Side-chain swaps in a nanobody directed at an actinomycete carrier domain

The target is a small carrier domain-containing protein from Actinomycetes. The site is a largely helical face, bordered by loops, that mixes charged and nonpolar side chains.

Target sequence: MMSAQSPEAIIQAHWCDVLGVEEALPEDGFFELGGHSLLAIELLERIESELGIEIPADVLFVEGTLSAVLNAAGKAMAQ

Starting nanobody: QVQLQESGGGLVQTGGSLRLSCKASGRTSSLGRMAWSRQAPGKQREFVASILLSGDTTYYSGSVKGRFTVSRDNAKETVYLQMNDLKPEDSAVYYCAADKYWGPGKYLGLYKYWGRGTQVTVSS

Predicted complex (target, then binder):
């Protein structure tokens, strides 16, 4: 597939945009980087809309890391 | 649904200035930000600058920060790129892009609408 965006790249791009950061690392915490509830909802809405999946909110609100979001998205897409 | 048209490219000497314009038409009320990218021959397209269409927050790549300014004219649905202190490495086709999101917008893969580009050539 030519230059098709991977789900990971899409998630990382929205993470960076919503938080206003330059890079997305797996261990990064959404709320440690300045995120809050409204931004978390926005991030999940963008990911779900772009990828056509559902991500449980506690993935971000309880676990809170980029790797947790990536793992949850991967599980949702495998179904 | 949205069409983007760039203009203002040309040939300029090192140290010179140019101003690019990008006019958006169509269903522009759905847009949240607009951006400039560029592509030199043999190189990957790269992010240059972006502007949020609410609040006018701007973002720049490190290579152009301090030399380039992005701005807009809301009444004319036009975004500008003022390029000062131009260098040969700034030579490229410059592309306007747009999407519905907000944020720095440095990942070009998210932009839904793209212009056809305008050539900027900086001579030594």

Numbering runs sequentially along each chain, not by an antibody scheme. All structures and binding outcomes here are computed, and none has been tested experimentally.

The nanobody initially reaches the target through Arg33 in CDR1 and a stretch of CDR3 from Tyr101 to Leu110. Each step applies one or more swaps to the template, the best design so far.

1. Y101L + Y107P + G109S may render the binder far less potent than the template. The binder loses Tyr101, which lay against target His14 and Arg46 and hydrogen-bonded to Glu50, and Tyr107, which covered Gln5 and Ala13. No reliable pose emerges, and the swaps cannot be judged separately.

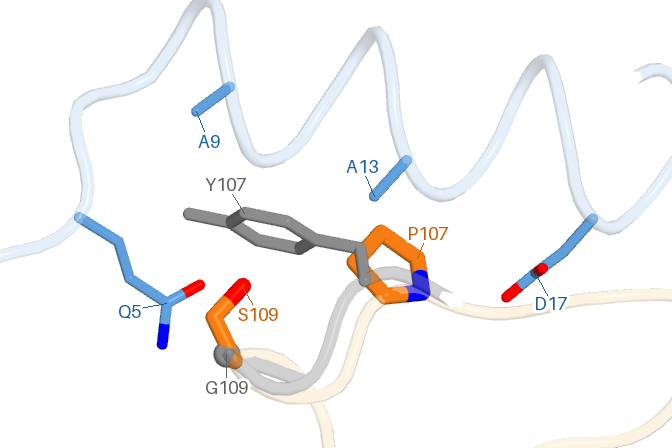
Y107P and G109S overlaid on the earlier pose near target Gln5 and Ala13, with old side chains gray, new ones orange and target residues blue. These views use one predicted model apiece and draw its polar contacts as dashes; some don't hold up in repeat predictions, and the text doesn't count them.

2. P104G + Y107S + G109L is predicted to leave binding about unchanged. Leu109 finds a nonpolar patch formed by target Ala9, Ile10 and Ala13, but Gly104 surrenders most of proline's contact with Asp17 and Gly20, and Ser107 keeps only Ala13. Gain and loss may cancel, and the template stays.

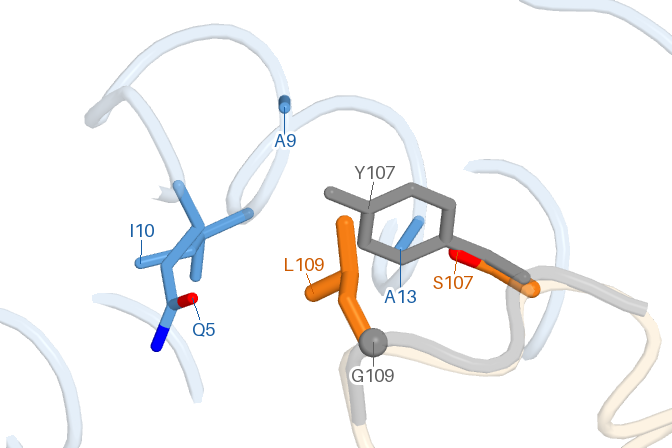
G109L and Y107S beside target Gln5, Ala9, Ile10 and Ala13.

3. Y101K + G103A + Y107N seems, in prediction, to hurt binding greatly. The variant cannot be placed with confidence. Lysine brings positive charge toward target Arg46, and alanine may strain the loop where glycine skimmed Asp17, but neither explanation is isolated.

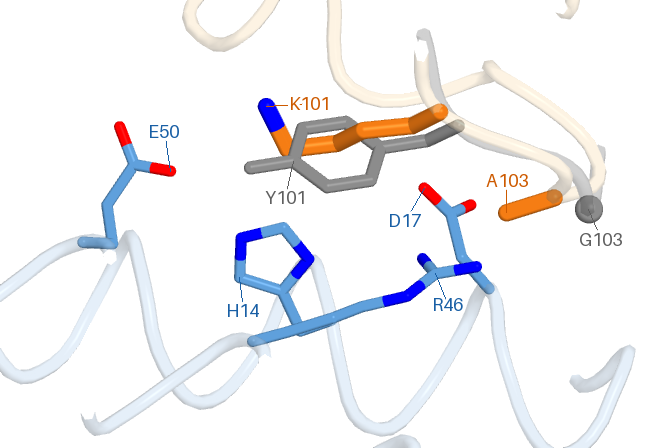
Y101K and G103A on the earlier pose, with target His14, Asp17, Arg46 and Glu50.

4. Against the template, R33Y is predicted to bind far worse. The binder's Arg33 formed a salt bridge with target Asp17, which neutral tyrosine cannot reproduce. No dependable pose remains, suggesting that this charge pair anchors the complex.

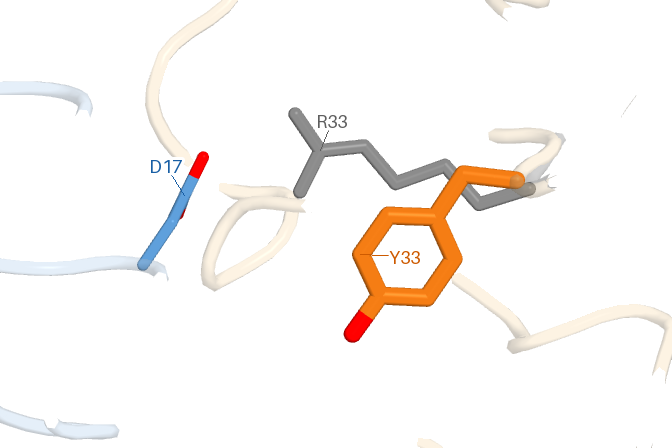
R33Y on the earlier pose, facing target Asp17.

5. In the model, R33G + P104M + G105N appears to leave the binder much worse at binding, with no settled pose. All three original residues met target Asp17, by salt bridge, packing and backbone hydrogen bond respectively. Given step 4, losing the arginine could suffice.

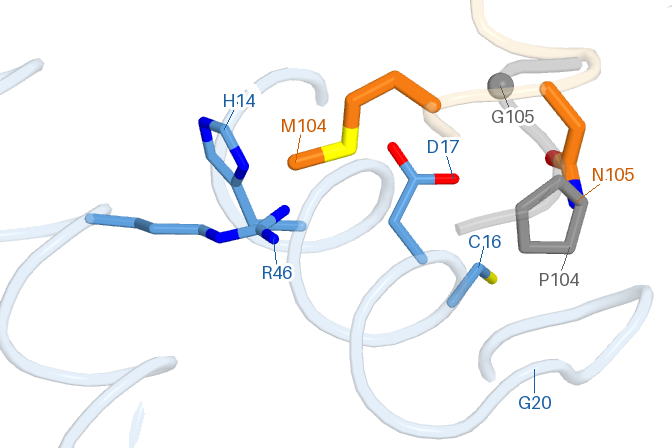
P104M and G105N on the earlier pose, near target Asp17 and Gly20.

6. Given L110Q, the binder will likely bind far more weakly. Leu110 rested on target Ala13 and His14, and with glutamine the complex has no credible arrangement. A polar amide is probably ill-suited to covering that surface.

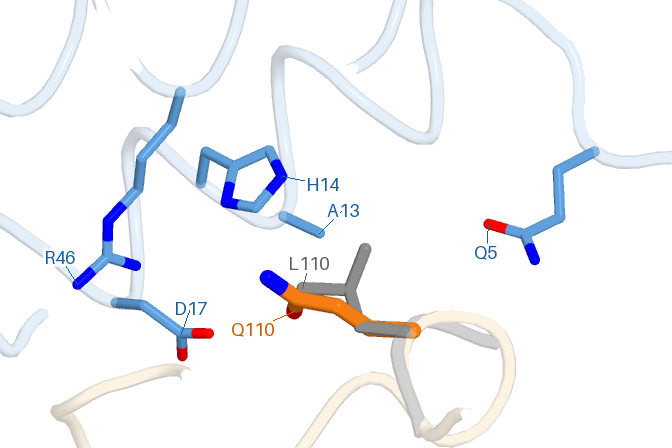
L110Q on the earlier pose, beside target Ala13 and His14.

7. Y101N + G103Q + L110I may make the binder far less potent. Again the pose is unresolved. Isoleucine preserves nonpolar character beside target Ala13, but it arrives with the loss of the ring at 101 and a bulkier residue at 103, so its own effect is unknown.

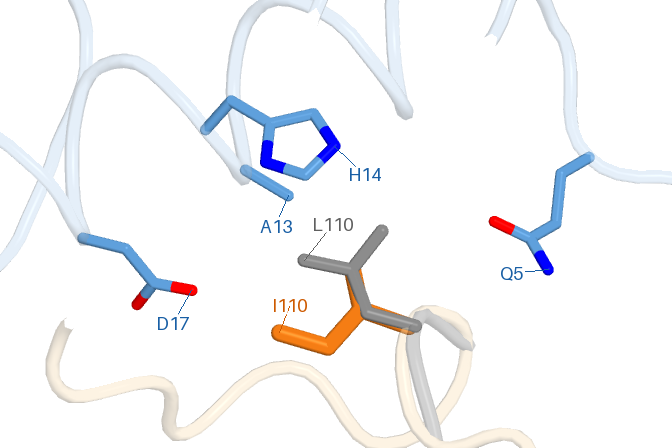
L110I on the earlier pose, near target Ala13, His14 and Asp17.

8. Y107Q makes little difference to predicted binding. Glutamine keeps target Ala13 and trades Gln5 for Cys16 and Asp17. The pose shifts: binder Pro104 leaves Asp17 and Gly20, Leu110 meets Asp17, and Arg33 approaches the like-charged Arg46. The ring at 107 seems dispensable, though the template is retained.

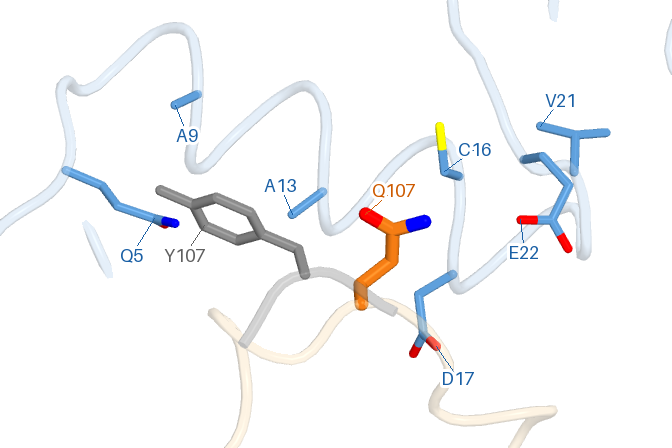
Y107Q among target Gln5, Ala13, Cys16 and Asp17.

9. Y101W + Y107S + G109A seems to help binding in the model, and the variant becomes the template. Trp101 gives up tyrosine's hydrogen bond but spreads across target His14, Arg46 and Glu50. Ser107 holds Ala13, and Ala109 settles against Gln5. Binder Lys106, Leu110 and Trp114 add packing with Glu22, Ile10 and Met2, respectively. A broad ring suits histidine and arginine neighbours, but credit belongs to the set.

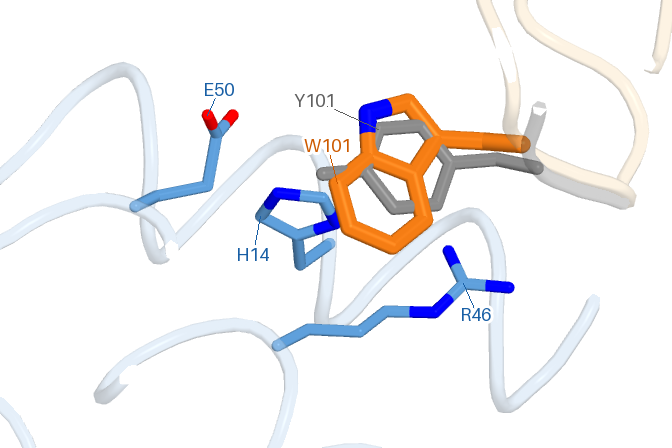
Y101W against target His14, Arg46 and Glu50.

10. Compared with the new template, W101R + P104Q + K106R is expected to bind far worse, and no convincing pose is found. Arg106 could in principle still pair with target Glu22. Likelier causes are the positive charge introduced near target Arg46 and the loss of proline, which lay over Asp17 and Gly20.

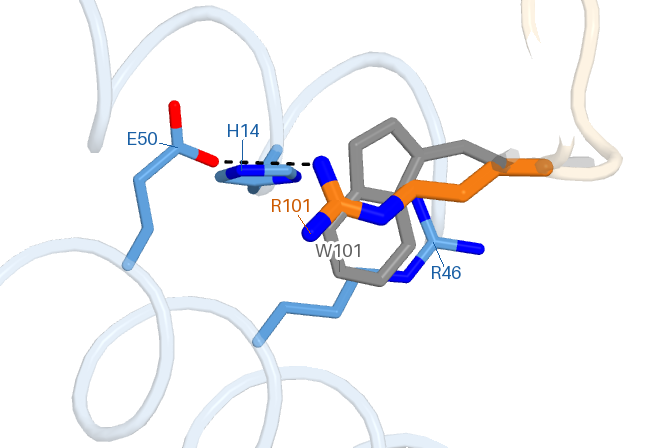
W101R with target His14, Arg46 and Glu50.

11. A109L appears to improve modelled binding and is carried forward. Leucine exchanges alanine's contact with target Gln5 for Ala9, Ile10 and Ala13, probably burying nonpolar surface. Binder Trp102 moves from Val18 to Leu39 and gains a hydrogen bond to Glu42. These gains seem to outweigh Arg33 nearing target Arg46 and the loss of the packing that Lys106 and Leu110 gained in step 9.

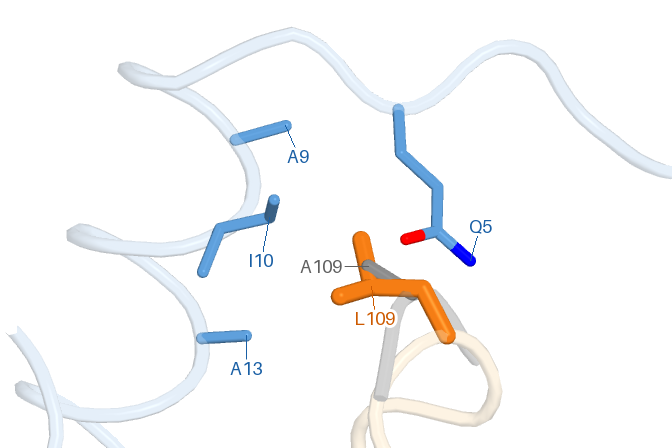
A109L beside target Gln5, Ala9, Ile10 and Ala13.

12. If this template receives L110Q, it will likely bind far worse. This time a pose survives: glutamine keeps leucine's contacts with target Ala13, His14 and Asp17 and even hydrogen-bonds to Asp17. The contacts alone do not explain the decline, but stripping water from a buried amide may cost more than the bond returns.

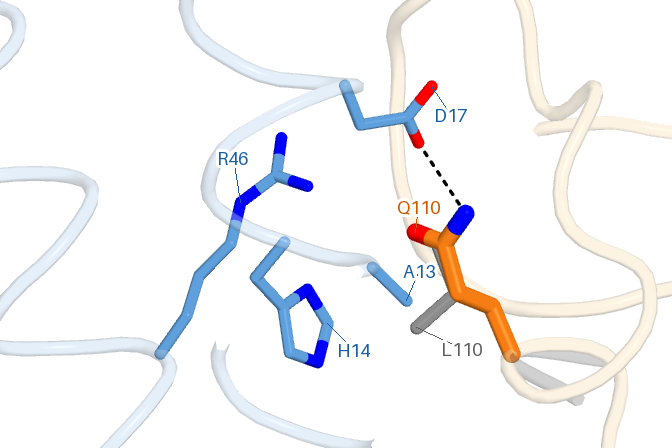
L110Q among target Ala13, His14, Asp17 and Arg46.

13. K100R + G105S + S107R may render the binder much less potent, with no trustworthy pose. Binder Lys100 only grazed target Ser49, whereas Gly105 bonded to Asp17 through its backbone and Ser107 sat against Ala13. A disturbed turn or a crowded arginine at 107 could be responsible.

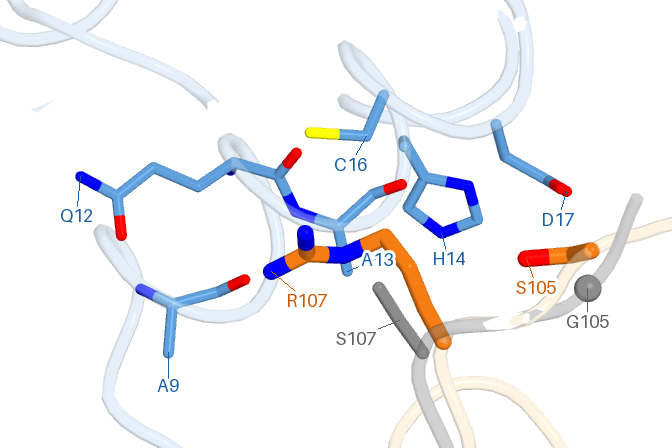
S107R and G105S on the earlier pose, near target Ala13 and Asp17.

14. W101K greatly harms predicted binding. Lysine still touches target His14 and Arg46 but loses Glu50 despite their opposite charges. Binder Trp102 also loses its hydrogen bond to Glu42, although Trp114 meets Met2. A thin, positive chain is presumably a poor substitute for a ring beside Arg46.

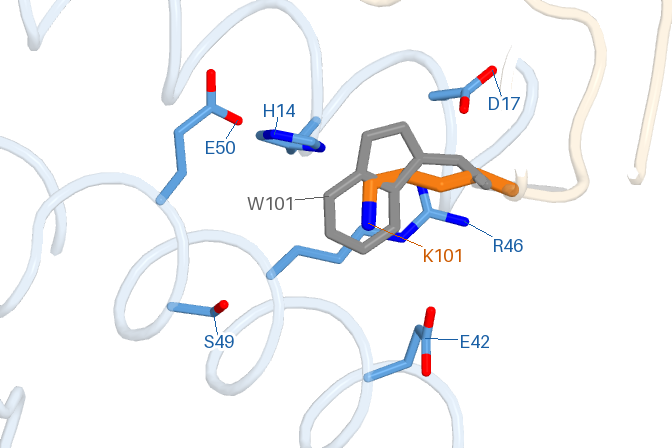
W101K near target His14, Arg46 and Glu50.

15. K106Y seems binding-neutral in the model, so the template stands. The salt bridge to target Glu22 gives way to packing against Val21 and Glu22, and binder Arg33 no longer sits close to Arg46. This charge pair, unlike the one with Asp17, appears replaceable.

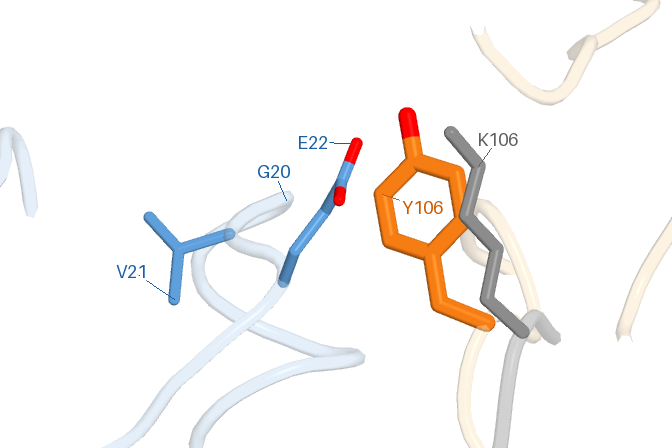
K106Y beside target Gly20, Val21 and Glu22.

16. Relative to the template, W101F + S107Y + K112R is predicted to bind far worse. Phe101 touches the same target residues as tryptophan. Tyr107 adds contact with Cys16 and a hydrogen bond to the Glu22 backbone, and Arg112 forms a new salt bridge with Glu50. These contacts do not account for the drop; the smaller ring at 101 is one unproven possibility.

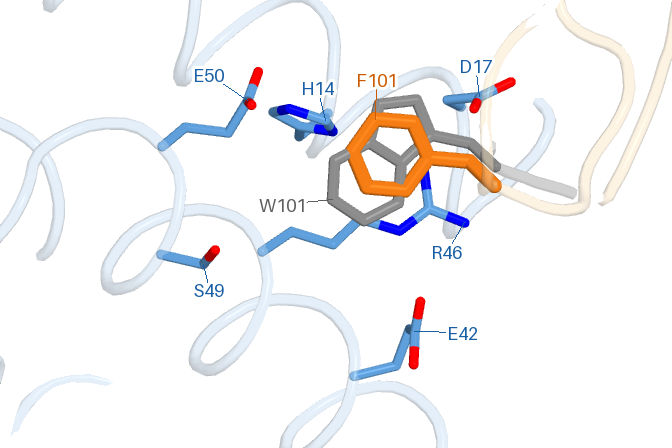
W101F with target His14, Arg46 and Glu50.

17. L109Y appears to leave the modelled binder far worse at binding. Tyrosine reaches target Gln5 and Ala9 but abandons Ile10 and Ala13, while binder Leu110 loses Asp17. The ring is probably too large and flat to fit where leucine did.

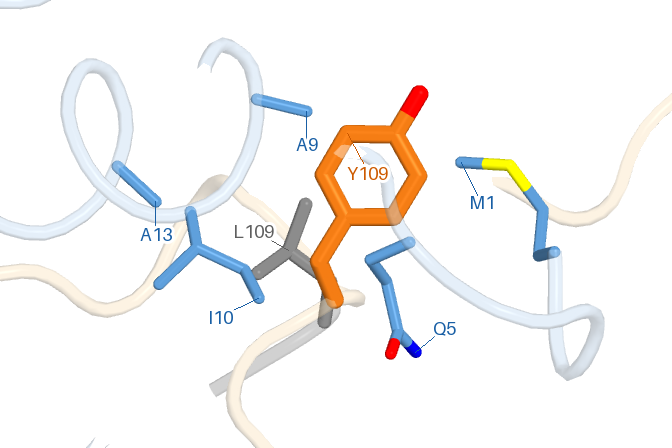
L109Y near target Gln5, Ala9, Ile10 and Ala13.

The best design is the template from step 11, which differs from the start by Y101W + Y107S + G109L. It is predicted to bind far better than the starting nanobody, although its interface is modelled with only moderate confidence.

Final nanobody: QVQLQESGGGLVQTGGSLRLSCKASGRTSSLGRMAWSRQAPGKQREFVASILLSGDTTYYSGSVKGRFTVSRDNAKETVYLQMNDLKPEDSAVYYCAADKWWGPGKSLLLYKYWGRGTQVTVSS

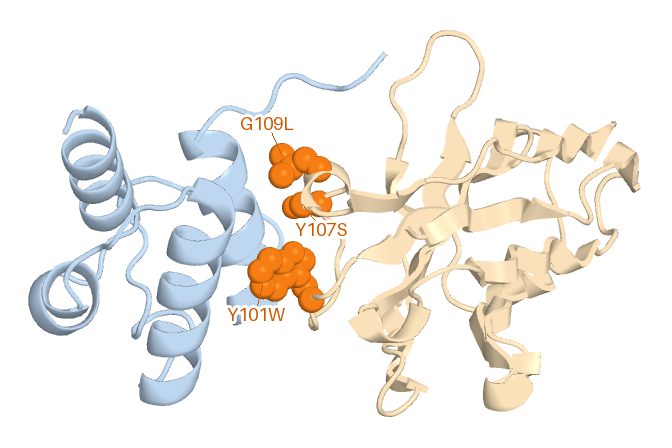
The final complex, with the target pale blue, the binder pale orange and side chains that differ from the start as orange spheres.

For this target, the predictions favor arginine at binder position 33 to pair with Asp17, and a large aromatic at 101 over His14, Arg46 and Glu50, with tryptophan in the best design. They favor leucine at 109 for the Ala9, Ile10 and Ala13 patch, and at 110 for Ala13 and His14. Binder Trp102, never varied, contacts Leu39, Glu42 and Arg46. Pro104 and Gly105 also meet the target at Asp17, though neither was tested alone.

There is more latitude at 106, which accepts lysine or tyrosine, and at 107, where serine or glutamine can serve. The swaps to avoid are tyrosine at 33 or 109, lysine at 101 and glutamine at 110. An added hydrogen bond or salt bridge does not by itself signal better predicted binding on this surface.